The target was a bacterial Macro domain-containing protein.

Target sequence: MGIYIELNNFEVPKNLLFLKAEVKYGAPNYKKMIDELKKHHEMTNEKIAYLLPMAGASGVADWARGVTPKYEVGEAFIELWKALTDKTNQDIPRVKYWRV

Starting nanobody, numbered sequentially along the chain: EVQLVESGGGLVQPGGSLTLSCAASGSTSSIVLTAWYRQAPGKKRELVAGILKSGYPIYADSVKGRFTISRDNAKNSVYLQMNSLRAEDTAVYYCAVLLRSDLDPLHWGQGTLVTVSS

Predicted starting complex, target first:
């Protein structure tokens, strides 16, 4: 069984106190990235979908609600996000969780 | 200001190949994405392929494996190699660019006609 723990509200289960290891890296936070594009880069779900034909506007809306895109679509989105924000892979916001 | 000149369209038989060119001039340093869109009669304009300033290519599912986008930075040009052409590829192909900090959408070229017919 894996243990998922939000780092902002971190609580280590007793059976893992011995380790005290924290997993600081997770999947890209697509919701946060989309919010940034909408707020600061004049994007909409429709415009993003227009630039990424592998996803419709409803798919982008799903990502904005926290649904994870398929790998190939997610990779293309990340590259678009980097190009529009002028940020790097190190800047990708991540979902923080812990897996055992 | 950016000007786009497309070339390479024409008539080709099914299974044939064409290369489209898009030469950009003017203030090209602000280009974030260069893309090819196409529009067949009675249909909406759709993305065919794009290349981000990082060099990352984007393809529509319908052209993956058949079309290849590439860029020559020294010539400020983007190329679309179209192989294994089919009748459904018949369309006017438009080059477009997305500029950083542009409040409007894409800047468009004039289009070049590709006809795939036996």
């Amino acid at each position: 069984m894996g243990i998922y723990i939000e780092l902002n509200n971190f609580e280590v289960p007793k059976n893992l106190l011995f380790l005290k290891a924290e997993v600081k890296y997770g999947a890209p936070n697509y919701k946060k990235m989309i919010d940034e594009l909408k707020k600061h880069h004049e994007m909409t779900n429709e415009k993003i979908a227009y630039l990424l034909p592998m996803a419709g506007a409803s798919g982008v809306a799903d990502w904005a609600r926290g649904v994870t895109p398929k790998y190939e679509v997610g990779e293309a989105f990340i590259e678009l996000w980097k190009a529009l924000t002028d940020k790097t892979n190190q800047d990708i916001p991540r979902v923080k969780y812990w897996r055992v | 200001e950016v000007q786009l000149v497309e070339s390479g369209g024409g008539l080709v038989q099914p299974g044939g190949s064409l290369t489209l060119s898009c030469a950009a001039s003017g203030s090209t340093s602000s280009i974030v994405l260069t893309a090819w869109y196409r529009q067949a009669p009675g249909k909406k304009r759709e993305l065919v392929a794009g290349i981000l300033k990082s060099g990352y290519p984007i393809y529509a599912d319908s052209v993956k494996g058949r079309f290849t986008i590439s860029r020559d930075n020294a010539k400020n040009s983007v190329y679309l190699q179209m192989n294994s052409l089919r009748a459904e590829d018949t369309a006017v192909y438009y080059c477009a660019v997305l500029l950083r900090s542009d409040l409007d959408p894409l800047h468009w070229g004039q289009g070049t006609l590709v006809t795939v017919s036996s």

All structures and effects on binding described here were computed, and none was tested by experiment.

The first variant carried Y56W in CDR2, where the binder's Tyr56 lay against Glu75, Ala76 and Glu79 on a target helix. The mutation was predicted to weaken binding greatly. The model could no longer place the nanobody reliably, so there were no new contacts to inspect, but the larger indole may have been too bulky for that stretch of helix.

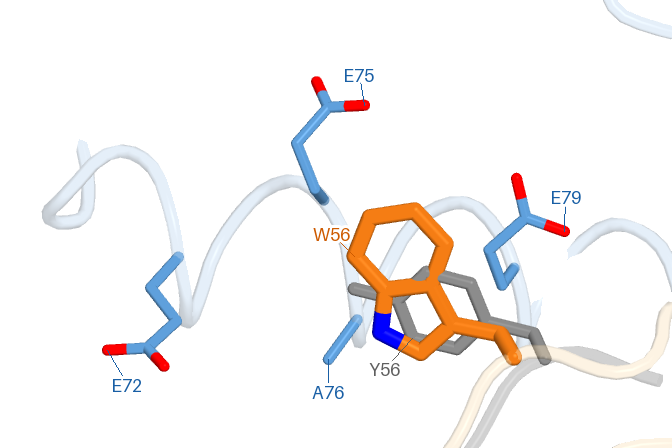
Y56W beside target Glu75, Ala76 and Glu79, with the old side chain in gray, the new one in orange and target residues in blue. In every panel, a dashed line is a polar contact in that particular model; some don't hold up in repeat predictions, and the text doesn't count them.

Y56R replaced the same ring and came with L98M in CDR3, where Leu98 only grazed the target's Leu51 and Leu84. This pair badly underperformed the starting design in silico, and no dependable binding mode emerged. Arginine might seem a natural partner for the target's glutamates, but charge probably could not substitute for an aromatic ring, although Met98 may have contributed too.

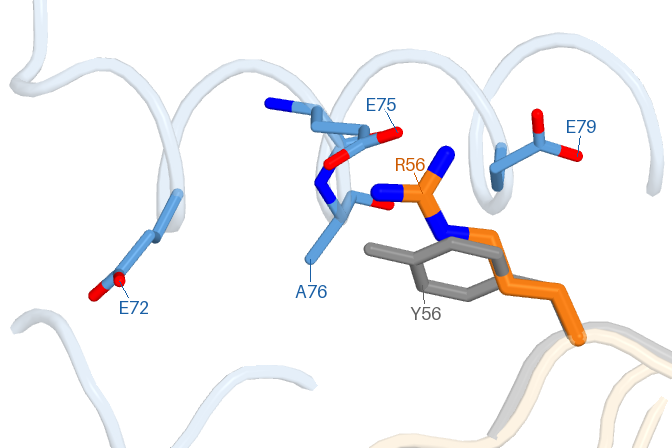
Y56R near target Glu75, Ala76 and Glu79, with the variant superimposed on the earlier design's pose.

Next came I58A and Y59W in CDR2. Ile58 rested on the target's Pro53, while Tyr59 brushed that proline and the adjacent Met54. By the model, the variant was far less likely to bind than the starting design. Its placement was uncertain; alanine plausibly removed a hydrophobic contact, but that could not be separated from the added bulk of tryptophan.

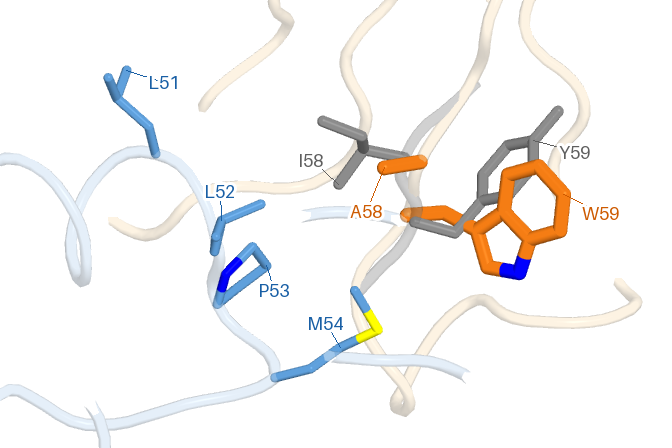
I58A and Y59W near target Pro53 and Met54, overlaid on the earlier design's pose.

V32M and L103Y altered two loops: Val32 in CDR1 touched target Ala83, and Leu103 in CDR3 touched target Glu42. The predicted effect was strongly negative, leaving the starting design in place. Both replacements were larger and might have crowded the interface, but there was no trustworthy complex in which to check.

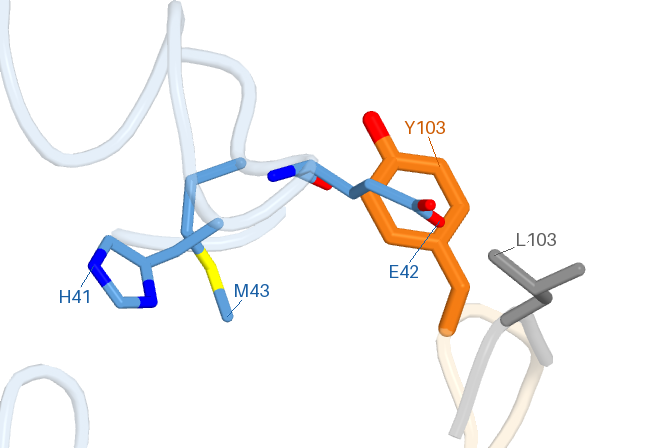
L103Y near target His41, Glu42 and Met43, with the variant placed on the earlier design's pose.

L103K alone put a positive charge in place of the leucine next to target Glu42. Predicted binding was essentially unchanged, and the mutation was not kept. Lys103 leaned on the glutamate without forming a salt bridge, which may explain why the charge bought nothing. The binder's Arg100 also lost its packing against target Asp86.

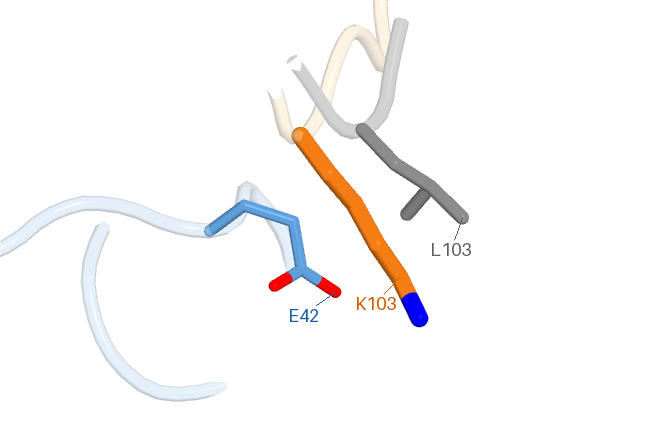
L103K next to target Glu42.

V32I added one carbon to the valine that met target Ala83. The variant outperformed the starting design in silico and became the best design so far. Ile32 touched the same alanine, while the binder's Arg100 stopped packing against target Asp86. The contacts did not explain the gain, though a slightly larger, still β-branched side chain may have fitted more snugly.

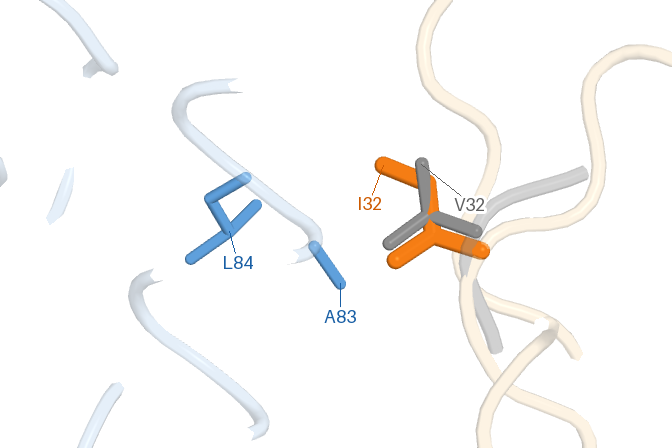
V32I beside target Ala83 and Leu84.

On that background, D104S and P105A changed adjacent CDR3 residues. Asp104 formed a salt bridge with target Lys47, which Pro105 only skimmed. The modelled interaction got stronger, and both mutations joined V32I in the best design so far. Ser104 made only glancing contact with target Glu42 and Lys47, Ala105 had no consistent partner, and the binder's Leu103 settled against Glu42. Removing the proline may have relaxed the loop, or removing the aspartate may have eased repulsion from that glutamate, enough to outweigh the lost salt bridge.

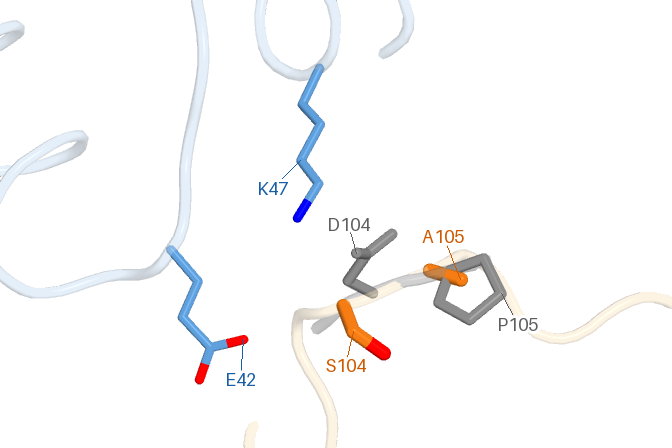
D104S and P105A with target Glu42 and Lys47.

Y56H replaced the tyrosine that now hydrogen-bonded to target Glu75 as well as lying across it, Ala76 and Glu79. This variant underperformed the best design so far in silico. Of those partners His56 retained only Glu79, to which the binder's Ser54 gained a hydrogen bond. The smaller, more polar ring probably covered too little of the helix.

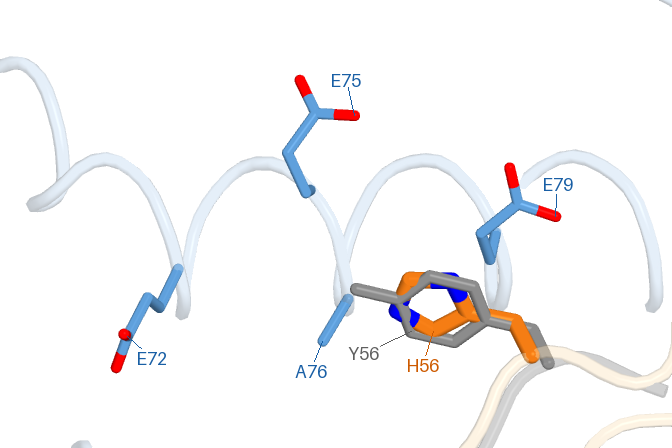
Y56H beside target Glu75, Ala76 and Glu79.

L52S and L103N exchanged two binder leucines for polar residues. Leu52 in CDR2 sat against target Glu79 and Leu80, and Leu103 against target His41 and Glu42. The model made this variant much less likely to bind and found no convincing placement for it. Since position 103 had tolerated lysine, losing the hydrophobic contact at 52 was the likelier cause, though neither mutation was tried alone.

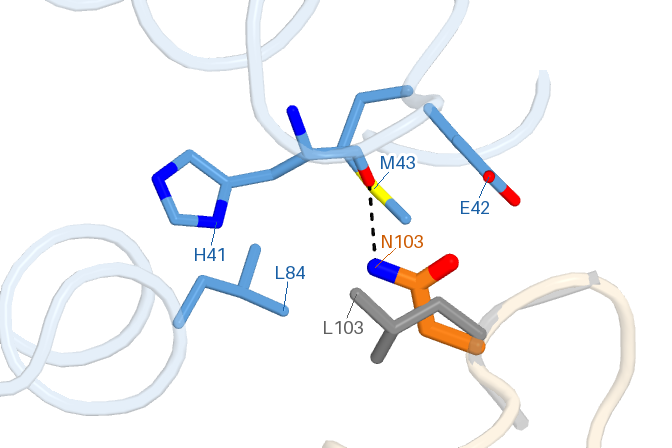
L103N among target His41, Glu42, Met43 and Leu84.

L33Y, R100K and L106W came together. In the binder, Leu33 contacted target Leu51, Leu106 contacted target Tyr50, and Arg100 hydrogen-bonded to the target backbone at Ala83 and Leu84. The predicted effect was negative. Tyr33 kept its contact and added a hydrogen bond to the backbone of Leu51, and Trp106 reached both Tyr50 and Leu51, but Lys100 traded the backbone bonds for a salt bridge with target Asp86. That trade may have cost more than the aromatic rings returned.

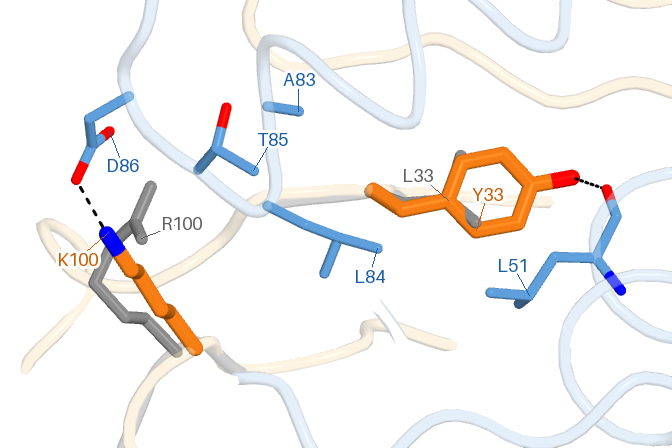
R100K and L33Y with target Leu51, Ala83, Leu84 and Asp86.

Another variant combined Y59W, L103Q and S104W. Tyr59 lightly touched target Pro53, Leu103 lay on target His41 and Glu42, and Ser104 grazed target Glu42 and Lys47. The modelled interaction became much weaker. Trp59 reached target Met54, while Trp104 met target Met43 and Leu84 and hydrogen-bonded to the backbone of His41; Gln103 made little contact. Meanwhile the binder's Leu33 and Ile58 came away from target Leu51 and Pro53, suggesting that the large rings were accommodated at the expense of the existing interface.

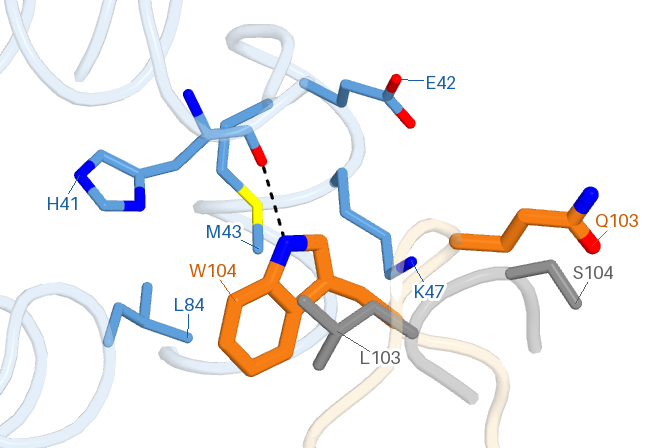
S104W and L103Q near target His41, Glu42, Met43, Lys47 and Leu84, with the old binder superimposed on the new pose.

A105L and L106D changed an alanine with no stable partner and the leucine resting on target Tyr50. Together they were predicted to weaken binding. Leu105 took up contact with Tyr50, but Asp106 engaged nothing steadily, and the binder's Trp108, Leu33 and Leu103 lost their respective contacts with target Tyr50, Leu51 and Glu42. A carboxylate probably suited this hydrophobic patch poorly, even with a leucine next door.

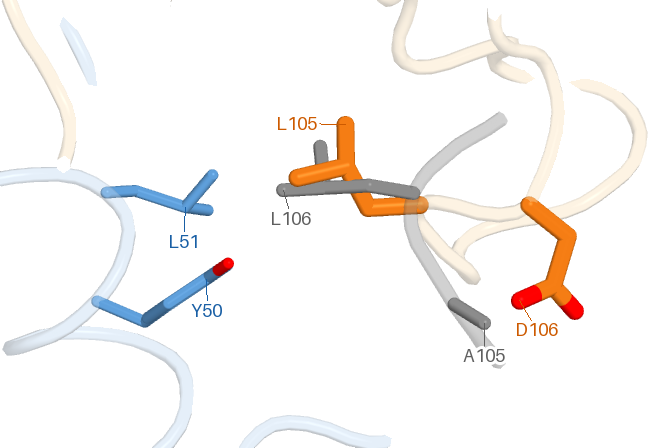
L106D and A105L beside target Tyr50 and Leu51.

S104N, A105F and L106D then replaced the serine near target Glu42 and Lys47, the unengaged alanine, and the leucine on target Tyr50. In silico, the variant underperformed the best design so far by a wide margin. Phe105 lay against target Tyr50 and Leu51, Asn104 just reached Lys47, and Asp106 again found no partner. The binder's Tyr56 also lost its packing against target Glu75. L106D, shared with the previous variant, was the natural suspect, although it was never isolated.

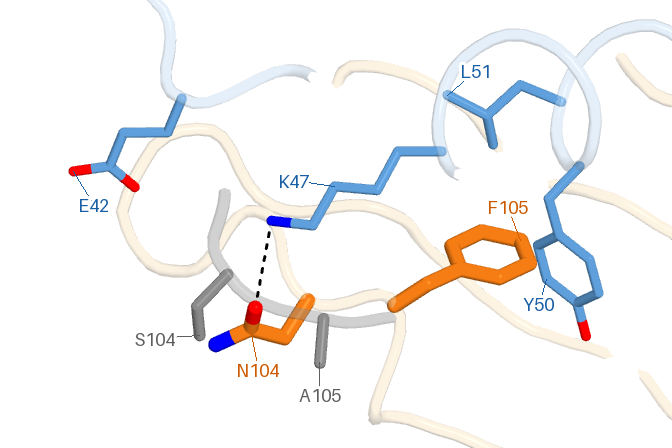
S104N and A105F with target Glu42, Lys47, Tyr50 and Leu51.

Y59W, L103Y and S104I changed the tyrosine skirting target Pro53, the leucine on target His41 and Glu42, and the lightly engaged serine beside it. Binding was predicted to weaken sharply. Trp59 met target Met54; Tyr103 contacted target His41, Met43 and Leu84, hydrogen-bonding to the backbone of the last; and Ile104 touched target Glu42. The binder backbone at 103 and 104 also bonded to target Lys47. These additions did not explain the result, but the binder's Ile58 shifted from target Pro53 to target Leu52, so Trp59 may have unsettled its neighbour.

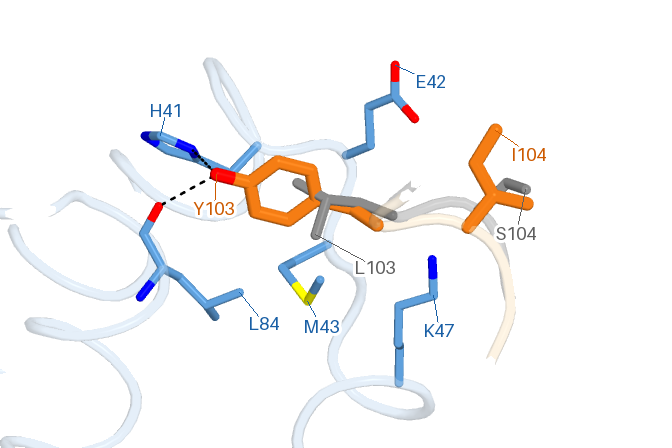
L103Y and S104I among target His41, Glu42, Met43, Lys47 and Leu84.

R100L by itself replaced the CDR3 arginine that bonded to the backbone of target Ala83 and Leu84. The predicted effect was large and negative. Leu100 scarcely reached Leu84, and new contacts from the binder's Ser54 to target Glu79 and Leu103 to target Leu84 did not compensate. The guanidinium had probably been satisfying exposed carbonyls at the end of the target helix, which a hydrocarbon side chain cannot do.

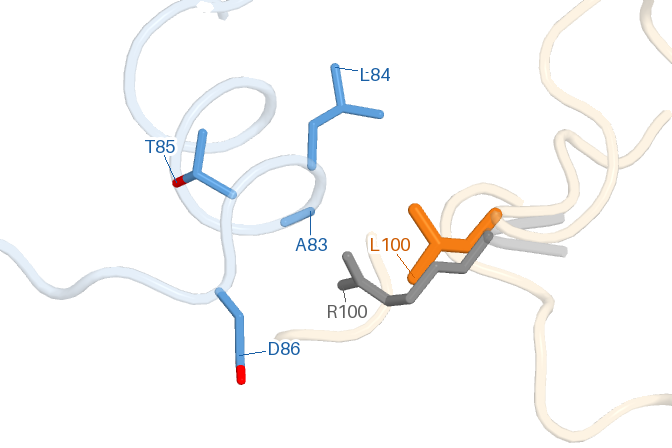
R100L near target Ala83, Leu84, Thr85 and Asp86.

R100I put a β-branched residue in place of the same backbone-binding arginine. By the model, this variant was less likely to bind than the best design so far. Ile100 only brushed target Ala83 and Leu84, and the binder's Lys53 lost its salt bridge with target Asp86. The missing hydrogen bonds again offered a likely reason, though the contacts did not show why isoleucine cost less than leucine.

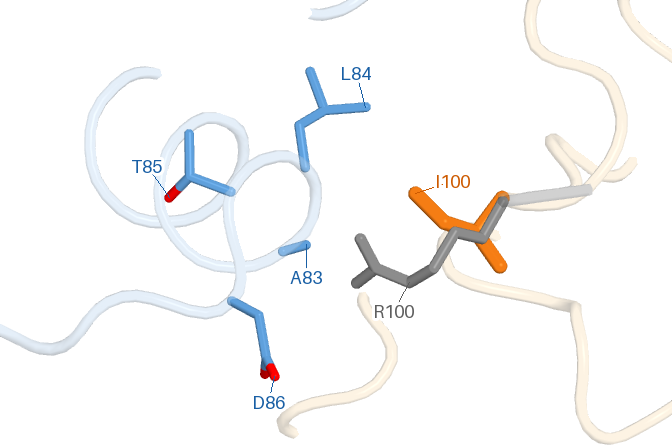
R100I near target Ala83, Leu84, Thr85 and Asp86.

L103Q was tried alone, replacing the leucine against target His41 and Glu42. The modelled interaction stayed about as strong, and leucine was retained. Gln103 hydrogen-bonded to His41 and to the backbone of target Leu84, but the binder's Arg100 lost its own bond to Leu84 and Lys53 its salt bridge with target Asp86. The binder's Asp102 also approached the like-charged Glu42. Gains and losses apparently cancelled.

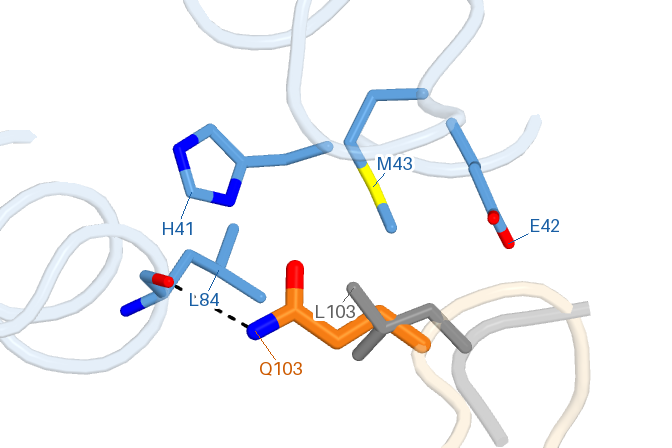
L103Q among target His41, Glu42, Met43 and Leu84.

S104W, this time on its own, replaced the CDR3 serine that lightly touched target Glu42 and Lys47. The variant greatly underperformed the best design so far in silico. Trp104 lay against both of those residues, but the binder's Leu33 came away from target Leu51, as it had in the earlier variant carrying this tryptophan. Making room for the indole may have shifted the nanobody enough to loosen another part of the interface.

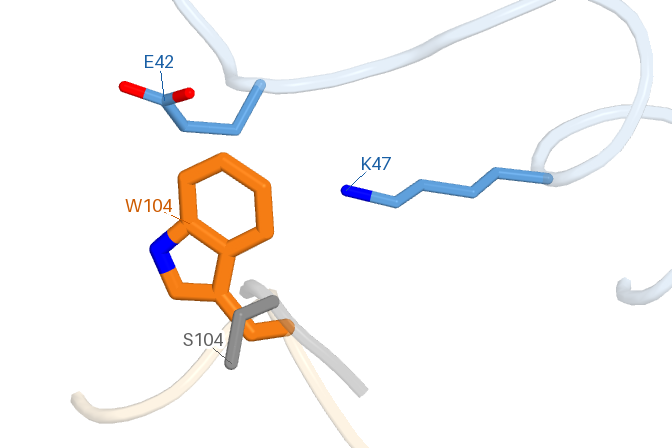
S104W beside target Glu42 and Lys47.

Y56F, Y59K and S104N spanned CDR2 and CDR3. Tyr56 covered target Glu75, Ala76 and Glu79 and hydrogen-bonded to Glu75, Tyr59 grazed target Pro53, and Ser104 sat loosely by target Glu42 and Lys47. The combination was predicted to strengthen binding greatly, and all three mutations were kept. Phe56 preserved the helix packing without the hydroxyl, Lys59 remained marginal at Pro53, and Asn104 hydrogen-bonded to both Glu42 and Lys47. The binder's Asp61 moved close to target Glu72, presumably at some electrostatic cost. The asparagine's bonds were a plausible source of the gain, but they had not formed alongside A105F and L106D, and no single mutation could be credited.

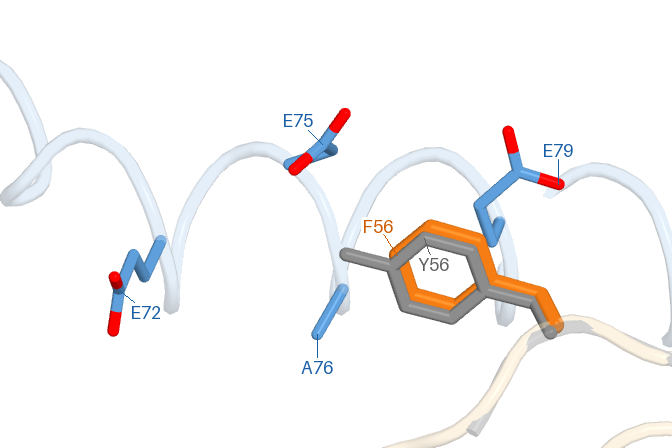
Y56F beside target Glu72, Glu75, Ala76 and Glu79.

That variant was the best overall, differing from the start by V32I, Y56F, Y59K, D104N and P105A. It far outperformed the starting nanobody in silico, and its interface was modelled with confidence.

Final sequence: EVQLVESGGGLVQPGGSLTLSCAASGSTSSIILTAWYRQAPGKKRELVAGILKSGFPIKADSVKGRFTISRDNAKNSVYLQMNSLRAEDTAVYYCAVLLRSDLNALHWGQGTLVTVSS

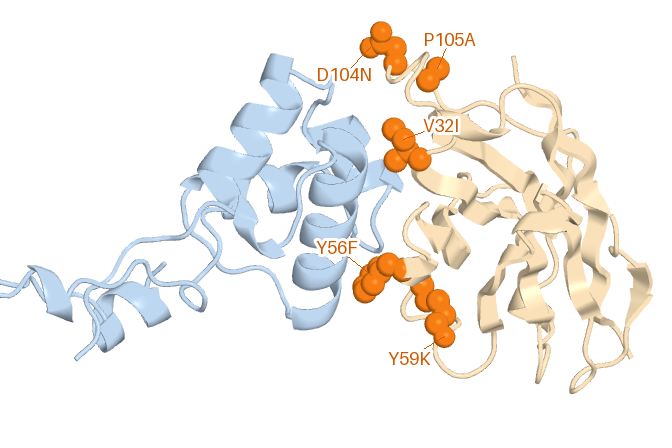
The whole final complex, with the target in pale blue, the binder in pale orange and the side chains that differ from the start as orange spheres.

Taken together, the predictions favored a binder that covered the target helix from Glu75 to Leu84 with moderately sized hydrophobic groups. That meant a six-membered aromatic ring at binder position 56, phenylalanine or tyrosine rather than histidine or tryptophan, with leucine retained at 52 and isoleucine at 32. At the end of that helix they favored arginine at binder position 100, bonded to the target backbone and paired with target Asp86.

Around the target's Tyr50, Leu51 and Pro53, the favored designs kept the binder's hydrophobic Leu33, Ile58 and Leu106, supported by framework residues Tyr37, Leu47 and Trp108, with Tyr37 also bonding to the backbone of Tyr50. In the final model, binder Lys64 paired with target Glu72. Near target Glu42 and Lys47, the predictions leaned toward a small, neutral polar residue at binder position 104, followed by alanine, while position 103 accepted leucine, lysine or glutamine about equally.

The predictions argued against aliphatic replacements for the binder's Arg100 and tryptophan at 56 or 104 and, less certainly because they appeared only in combinations, against tryptophan at 59 and aspartate at 106. They generally favored modest mutations that preserved the existing interface over bulky ones that added contacts while displacing others.